Designing a nanobody against a Tha p 1-like allergen

The surface we are looking at is mostly helix, with a loop running alongside and a mix of hydrophobic and charged side chains. It belongs to a Tha p 1-like allergen from Grapholitini, and our binder is a nanobody modelled to cover it. All the structures are computed, and every change in binding is a prediction model's judgment of the interface, with nothing measured.

Here is the target, which may be one domain of the protein: MQLSIVLLICTGAHFAYSYDEKYDRIEIENIVANEDIHKAVNDCILGRIDCGPYWDEVRELAAEIAVDRCAHCTERQKVVVSTYISATKSKYPDTWRQIHQMFKKIPQKL

And here is the starting nanobody: QGQLVESGGGLVQPGGSLRLSCADAGDTFSRSIMAWYRQAPGKERELVARIFSSGSTDYADFVKGRFTISRDNAKSTLYLQMNSLKPEDTAMYYCARLDFGDDTPSPNLYWGQGTRVTVSA

Predicted complex (target, then binder):
Amino acid sequence: MQLSIVLLICTGAHFAYSYDEKYDRIEIENIVANEDIHKAVNDCILGRIDCGPYWDEVRELAAEIAVDRCAHCTERQKVVVSTYISATKSKYPDTWRQIHQMFKKIPQKL
Amino acid sequence: QGQLVESGGGLVQPGGSLRLSCADAGDTFSRSIMAWYRQAPGKERELVARIFSSGSTDYADFVKGRFTISRDNAKSTLYLQMNSLKPEDTAMYYCARLDFGDDTPSPNLYWGQGTRVTVSA
């Protein structure tokens, strides 16, 4: 509730924020079902390729989610995250290890 | 109609060479991952090579240095130089473009119609 203090009076308007709803539209089920697309998304998350503005923002969001444990995820976004992690652990365990290790190296911004 | 049009296929003897081309009429070529796939009769389509927007490349194990993927962003054209061709390379070869797009919630994979390569004595 970073800026909720501005409305000090009215956290009743619920300045508890969620990540942008545009990320609810990620069709994660189709992504993990297609080997070529899944690998490309993995390379995007790892920063190995330029994935354009939307997926670059997804990569930045993934780092944020790793730090806050999806604290601001919508219900759909929780499904997206859990589905991606589960499928990637299963199908690409070495890649998942690299992704997980990359996010563990992100400094606590605290 | 974002069209990928392959050319350069044909009949060639074992040990011969072919160069495949794929013209991309779309406007996202330079930032897309481009790839060649092939499909032999009765088999599933399989990746041959891909080239990233950075120019980095990735090859299937069966290529073993015989094929070289390249791109010319100025001409929006993808290439596959195929050397030391073998009968088992006989297949329909497809160009593919994988777009992350500016605002698409899923990357999109587009296919050409294919060009036939036949390696026969």

We number sequentially along each chain, without an antibody scheme. At the outset, the binder's CDR3 loop supplies most of the contact, helped by CDR1, CDR2 and the framework. Substitutions are always in the binder, and we compare each variant with the parent sequence, meaning the best design so far.

1. We begin with phenylalanine in place of Leu98, in CDR3. Predicted affinity is diminished versus the parent sequence. Leucine rests against Ile37 and Ala40 on a target helix, while phenylalanine keeps only Ala40. The binder's Leu109 picks up target Asp36 and Ile37, but its Asp102 loses a backbone hydrogen bond with target Tyr54. The ring may fit poorly enough to shift the loop, and we keep leucine.

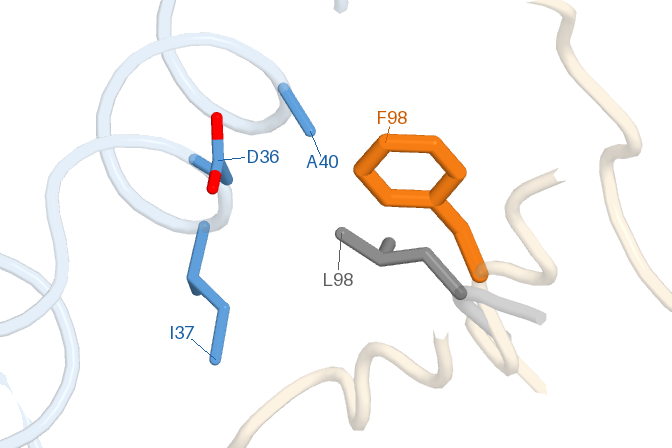
Phenylalanine (orange) in place of Leu98 (gray), with target Asp36, Ile37 and Ala40 in blue. Here and below, any dashes link polar atoms that lie close in one sampled model; the text goes by what most predictions agree on, which may be fewer bonds.

2. Next comes leucine in place of Phe100, also in CDR3. The computed verdict is an impaired binder. The phenylalanine lies against target Ala40, Val41, Cys44, Ile49, Cys51 and Trp55, a broad nonpolar patch. The variant cannot be placed reliably, so we can only infer that leucine covers too little of it.

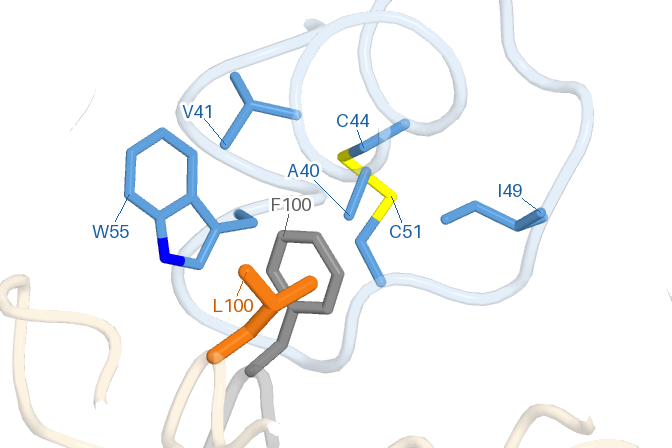
Leucine in place of Phe100, with target Ala40, Val41, Cys44, Ile49, Cys51 and Trp55.

3. The variant with valine in place of Phe100 is predicted to be strongly affinity-lowering. Again, no trustworthy arrangement of the complex emerges. Valine is smaller than leucine and fares worse, which suggests that this patch needs size, and perhaps a flat ring, as well as hydrophobicity. Phenylalanine stays.

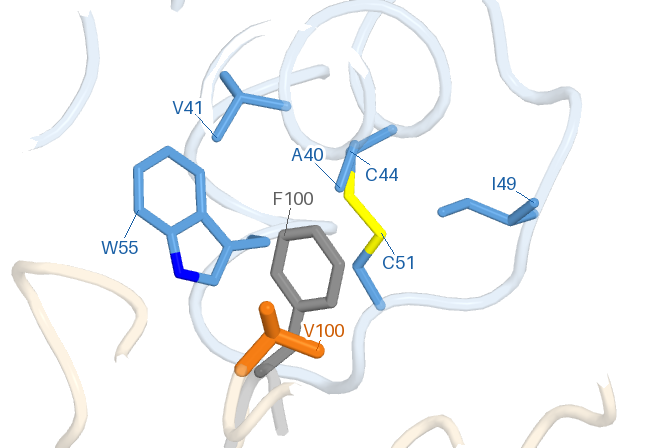
Valine in place of Phe100, among target Ala40, Val41, Cys44, Ile49, Cys51 and Trp55.

4. With valine in place of Leu109, in CDR3, the nanobody is expected to bind about as effectively as the parent sequence. Leucine only grazes target Asn34 and Ile37, whereas valine settles against Ile37. That closer contact brings no evident advantage, so we do not carry it forward.

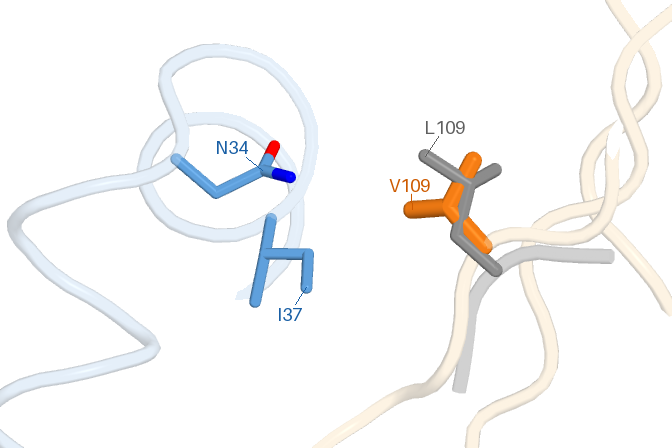
Valine in place of Leu109, beside target Asn34 and Ile37.

5. Over in CDR2, we have valine in place of Phe52, and the prediction is favorable. Both side chains meet Ile49 in the target's loop, and elsewhere the binder's Pro105 gains contact with target Tyr54. A compact hydrophobic group apparently suffices here and may let the nanobody seat better. This becomes the parent sequence.

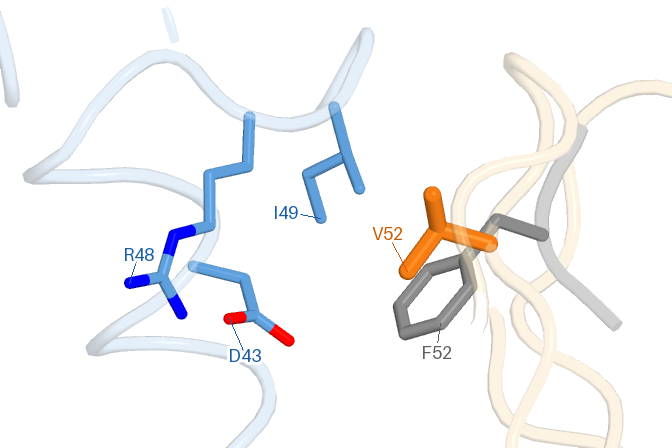
Valine in place of Phe52, with target Asp43, Arg48 and Ile49.

6. Back in CDR3, take tyrosine in place of Gly101. Modelled affinity falls below that of the parent sequence. Glycine brushes target Cys51 and Gly52, while tyrosine finds no lasting partner. A salt bridge appears between binder Asp58 and target Arg48, but does not make up the difference. Perhaps the loop needs glycine's small size or flexibility, and we retain it.

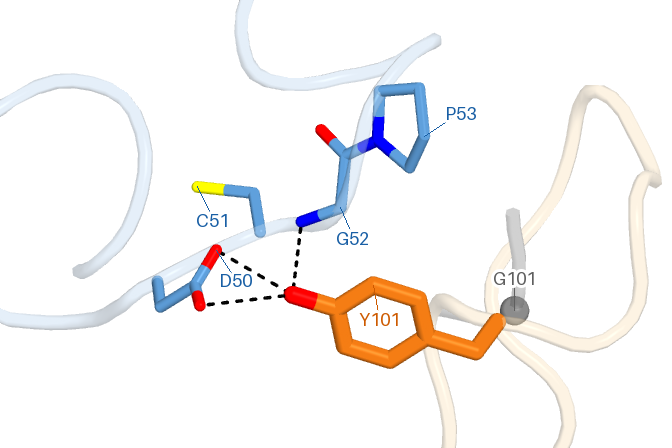
Tyrosine in place of Gly101, near target Asp50, Cys51, Gly52 and Pro53.

7. Here two substitutions arrive together, alanine in place of Ser32 in CDR1 and glycine in place of Asn108 in CDR3. The computed verdict is an improved binder. Neither position touches the target consistently, before or after, so the contacts do not explain the gain, and we cannot credit either substitution alone. Both join the parent sequence.

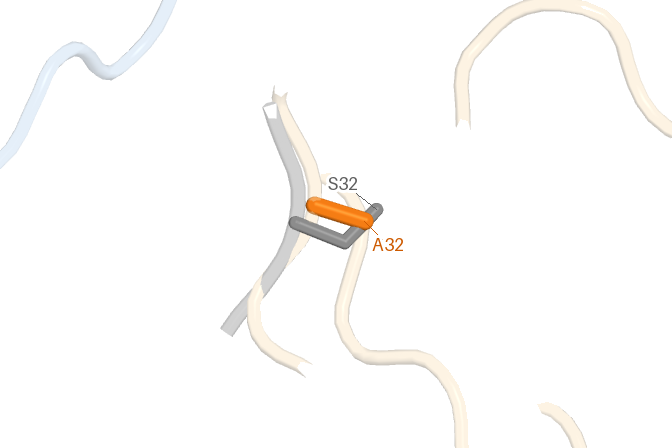
Alanine in place of Ser32, with no target residue near enough to draw.

8. Glycine in place of Pro107, in CDR3, is predicted to lower affinity sharply. Proline nestles against target Ile31, Ile37, Val41 and Trp55, and the variant has no dependable placement. Glycine offers this hydrophobic cluster no side chain and may loosen the loop too. We set it aside.

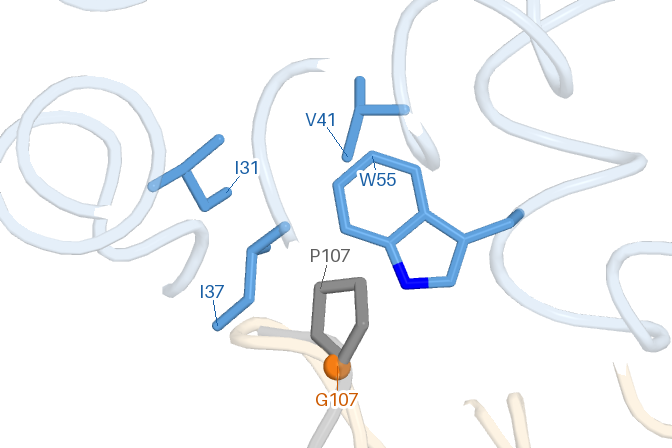
Glycine in place of Pro107, with target Ile31, Ile37, Val41 and Trp55.

9. With lysine in place of Leu98, we expect a far weaker binder than the parent sequence. Leucine now contacts target Asp36, Ile37 and Ala40, whereas the lysine variant's position is uncertain. Despite the nearby aspartate, partly burying a charge against the nonpolar residues is probably costly. Leucine remains.

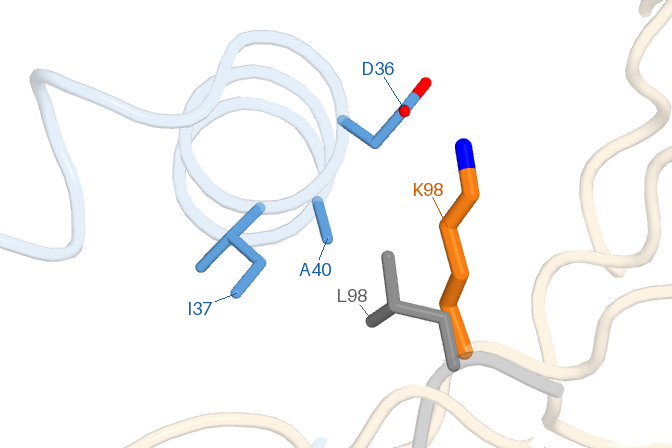
Lysine in place of Leu98, beside target Asp36, Ile37 and Ala40.

10. Now consider lysine in place of Phe100 together with tyrosine in place of Pro107. The prediction is strongly unfavorable. The original residues cover adjoining hydrophobic patches that share target Val41 and Trp55, and the variant yields no convincing complex. A charge at binder position 100 is a plausible cause, but we cannot separate its effect from the tyrosine's. Neither is kept.

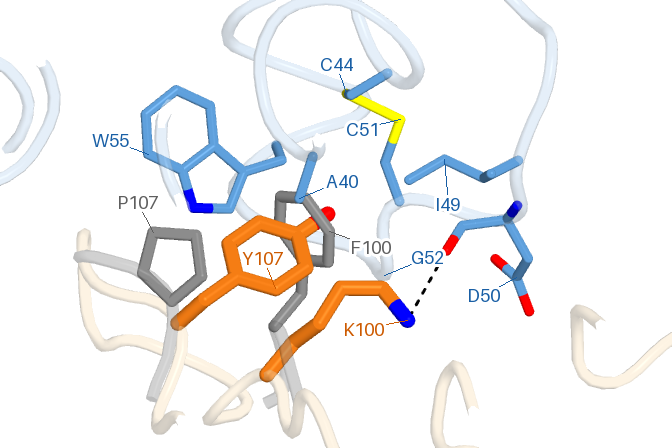
Lysine in place of Phe100 and tyrosine in place of Pro107, with target residues including Ala40, Cys44, Ile49 and Trp55.

11. This variant has isoleucine in place of Arg50 in CDR2 and valine in place of Asp102 in CDR3. Predicted affinity is greatly diminished. The arginine forms a salt bridge with target Asp43, while the aspartate lies against target Pro53 and bonds backbone to backbone with Tyr54. The new contacts cannot be read with confidence. Isoleucine cannot form that bridge, and valine might disturb the backbone pairing, so either or both could be responsible. We drop the pair.

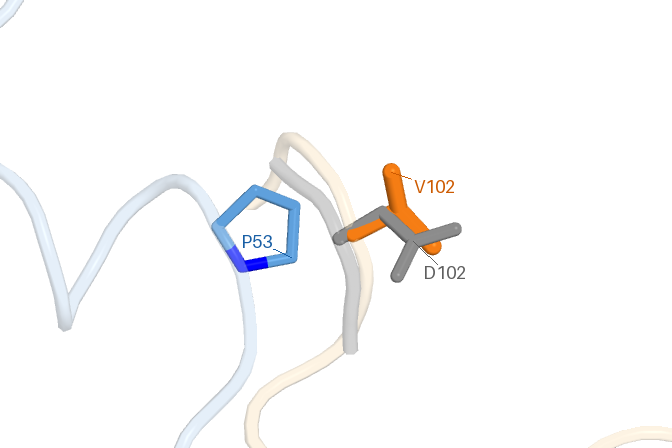
Valine in place of Asp102, next to target Pro53.

12. For asparagine in place of Leu98, the modelled verdict is an impaired binder. Leucine's packing against target Asp36, Ile37 and Ala40 gives way to a hydrogen bond to the Asp36 backbone, and the binder's Leu109 also reaches that aspartate. Taken with phenylalanine and lysine, this suggests that the helix prefers a medium-sized aliphatic partner. We stay with leucine.

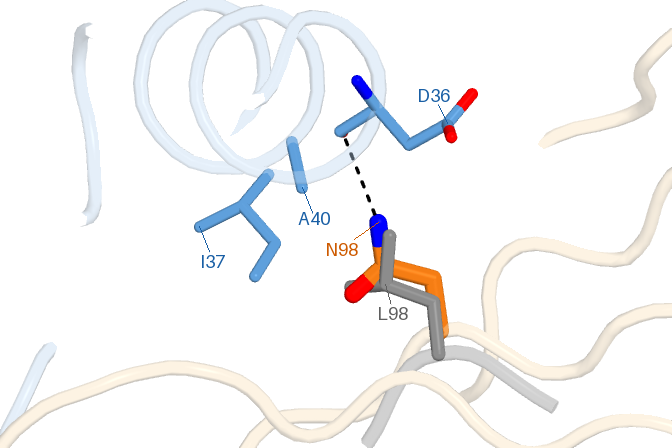
Asparagine in place of Leu98, with target Asp36, Ile37 and Ala40.

13. The variant with arginine in place of Asp103, in CDR3, is predicted to be affinity-lowering. In the parent sequence, the aspartate makes a salt bridge with target Arg25, whereas the new arginine merely skims target Tyr54. Binder Leu109 gains target Asp36, but the backbone of binder Thr104 loses its hydrogen bond to target Trp55. Reversing the charge probably turns attraction into repulsion, and aspartate stays.

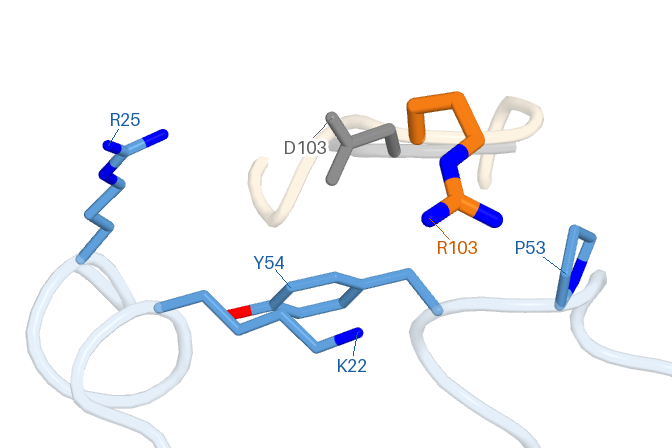
Arginine in place of Asp103, with target Lys22, Arg25, Pro53 and Tyr54.

14. With phenylalanine in place of Pro107, the nanobody is predicted to be a stronger binder. The ring meets the same target residues, Ile31, Ile37, Val41 and Trp55, and plausibly fills the space among them more fully. Around it, binder Arg50 gains target Lys39, while binder Phe100 and Asp102 lose their packing with target Val41 and Pro53, respectively. The hydrogen bond from binder Thr104 to target Trp55 also goes. We adopt this as the parent sequence.

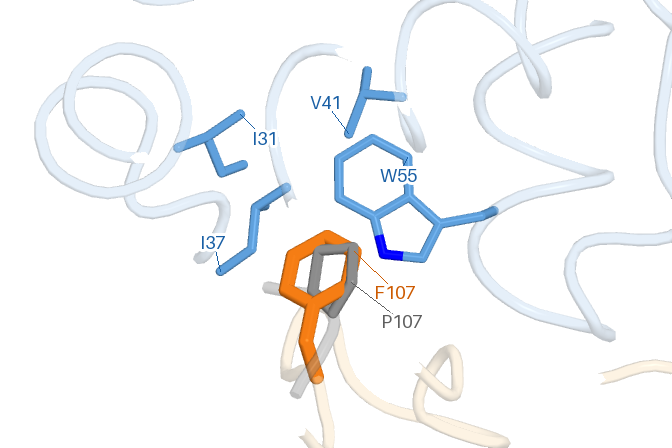
Phenylalanine in place of Pro107, among target Ile31, Ile37, Val41 and Trp55.

15. For phenylalanine in place of Thr104, in CDR3, the computed effect is strongly unfavorable. Either side chain makes only glancing contact with target Tyr54 and Trp55. Binder Asp102 regains target Pro53, but a hydrogen bond that the parent sequence makes from its Pro105 backbone to target Trp55 disappears. The bulkier residue may distort this stretch of loop, and we keep threonine.

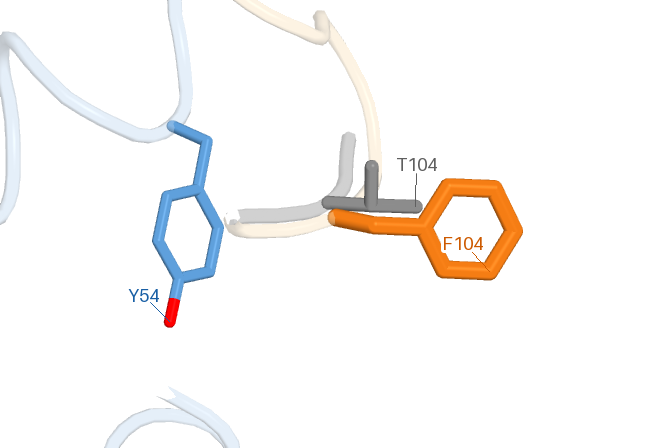
Phenylalanine in place of Thr104, beside target Tyr54.

16. Now we put tryptophan in place of Gly101. Predicted affinity drops far below that of the parent sequence. Glycine lightly touches target Cys51, and tryptophan holds no consistent contact. Although binder Asp102 recovers target Pro53, the binder's Ile33, Arg50 and Leu98 lose target Ala40, Lys39 and Asp36, respectively. As with tyrosine, a large ring seems to unsettle the fit without finding a partner. Glycine stays.

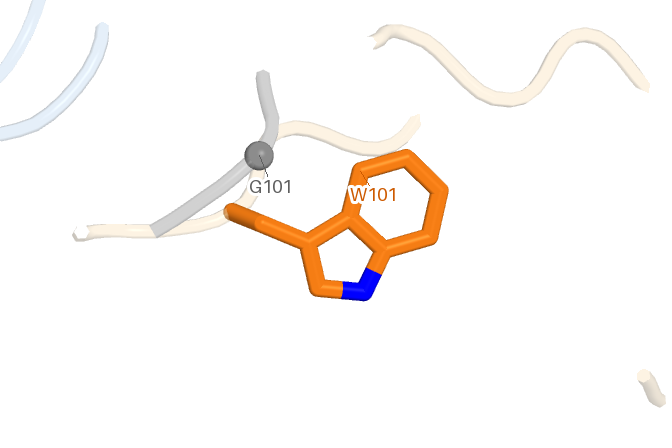
Tryptophan in place of Gly101, with no target residue close enough to show.

17. Take leucine in place of Thr104. The computed verdict is a badly impaired binder. Leucine adds target Arg25 to threonine's faint contacts with Tyr54 and Trp55, and binder Phe100 and Asp102 regain target Val41 and Pro53. Yet the hydrogen bond from binder Pro105 to target Trp55 is lost again. We infer that threonine helps hold the backbone in a useful shape, and leave it alone.

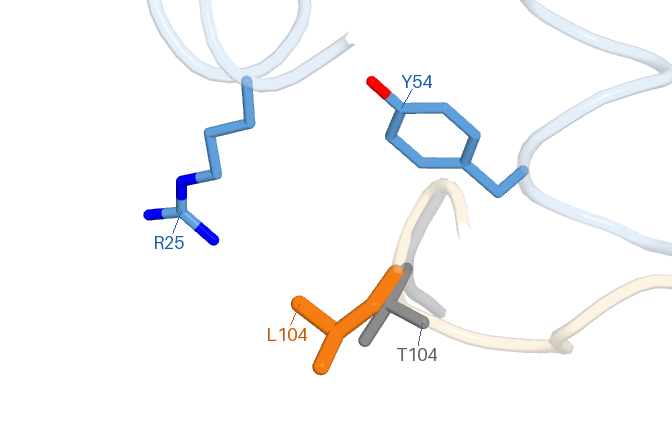
Leucine in place of Thr104, near target Arg25 and Tyr54.

The best design overall is therefore variant 14, which carries Ala32, Val52, Phe107 and Gly108. It is predicted to bind far better than the starting nanobody, with moderate confidence in the modelled interface.

Here is its sequence: QGQLVESGGGLVQPGGSLRLSCADAGDTFSRAIMAWYRQAPGKERELVARIVSSGSTDYADFVKGRFTISRDNAKSTLYLQMNSLKPEDTAMYYCARLDFGDDTPSFGLYWGQGTRVTVSA

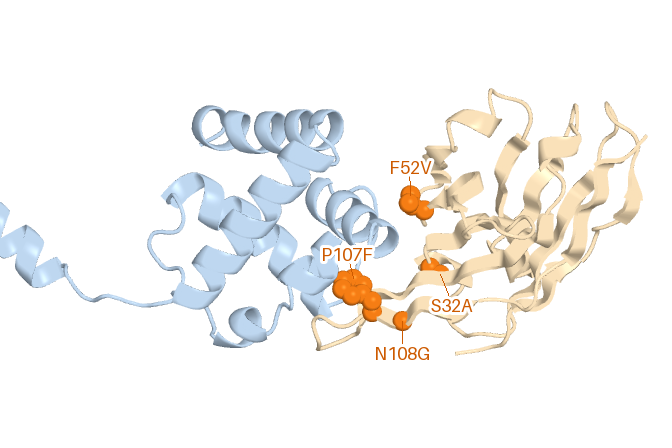
The whole final complex, with the target in pale blue, the binder in pale orange and the side chains that differ from the start as orange spheres.

So what does this target want? The predictions favor a hydrophobic center on CDR3: Leu98 against the target's helix, with Phe100 and Phe107 covering the nonpolar patches around target Trp55. At binder position 52, they prefer compact valine to phenylalanine against target Ile49.

Around that center, they favor keeping binder Asp103 near target Arg25. They also favor keeping binder Arg50 opposite target Asp43 and binder Asp102 alongside target Tyr54, although those positions were changed only together. The same caution applies to the gain from the binder's Ala32 and Gly108.

Within the binder, the predictions argue against shrinking Phe100, removing the side chain at 107, reversing the charge at 103, and putting an aromatic, polar or charged residue at 98. They also discourage bulk at Gly101 and Thr104, which hardly touch the target themselves but seem to shape the loop that does.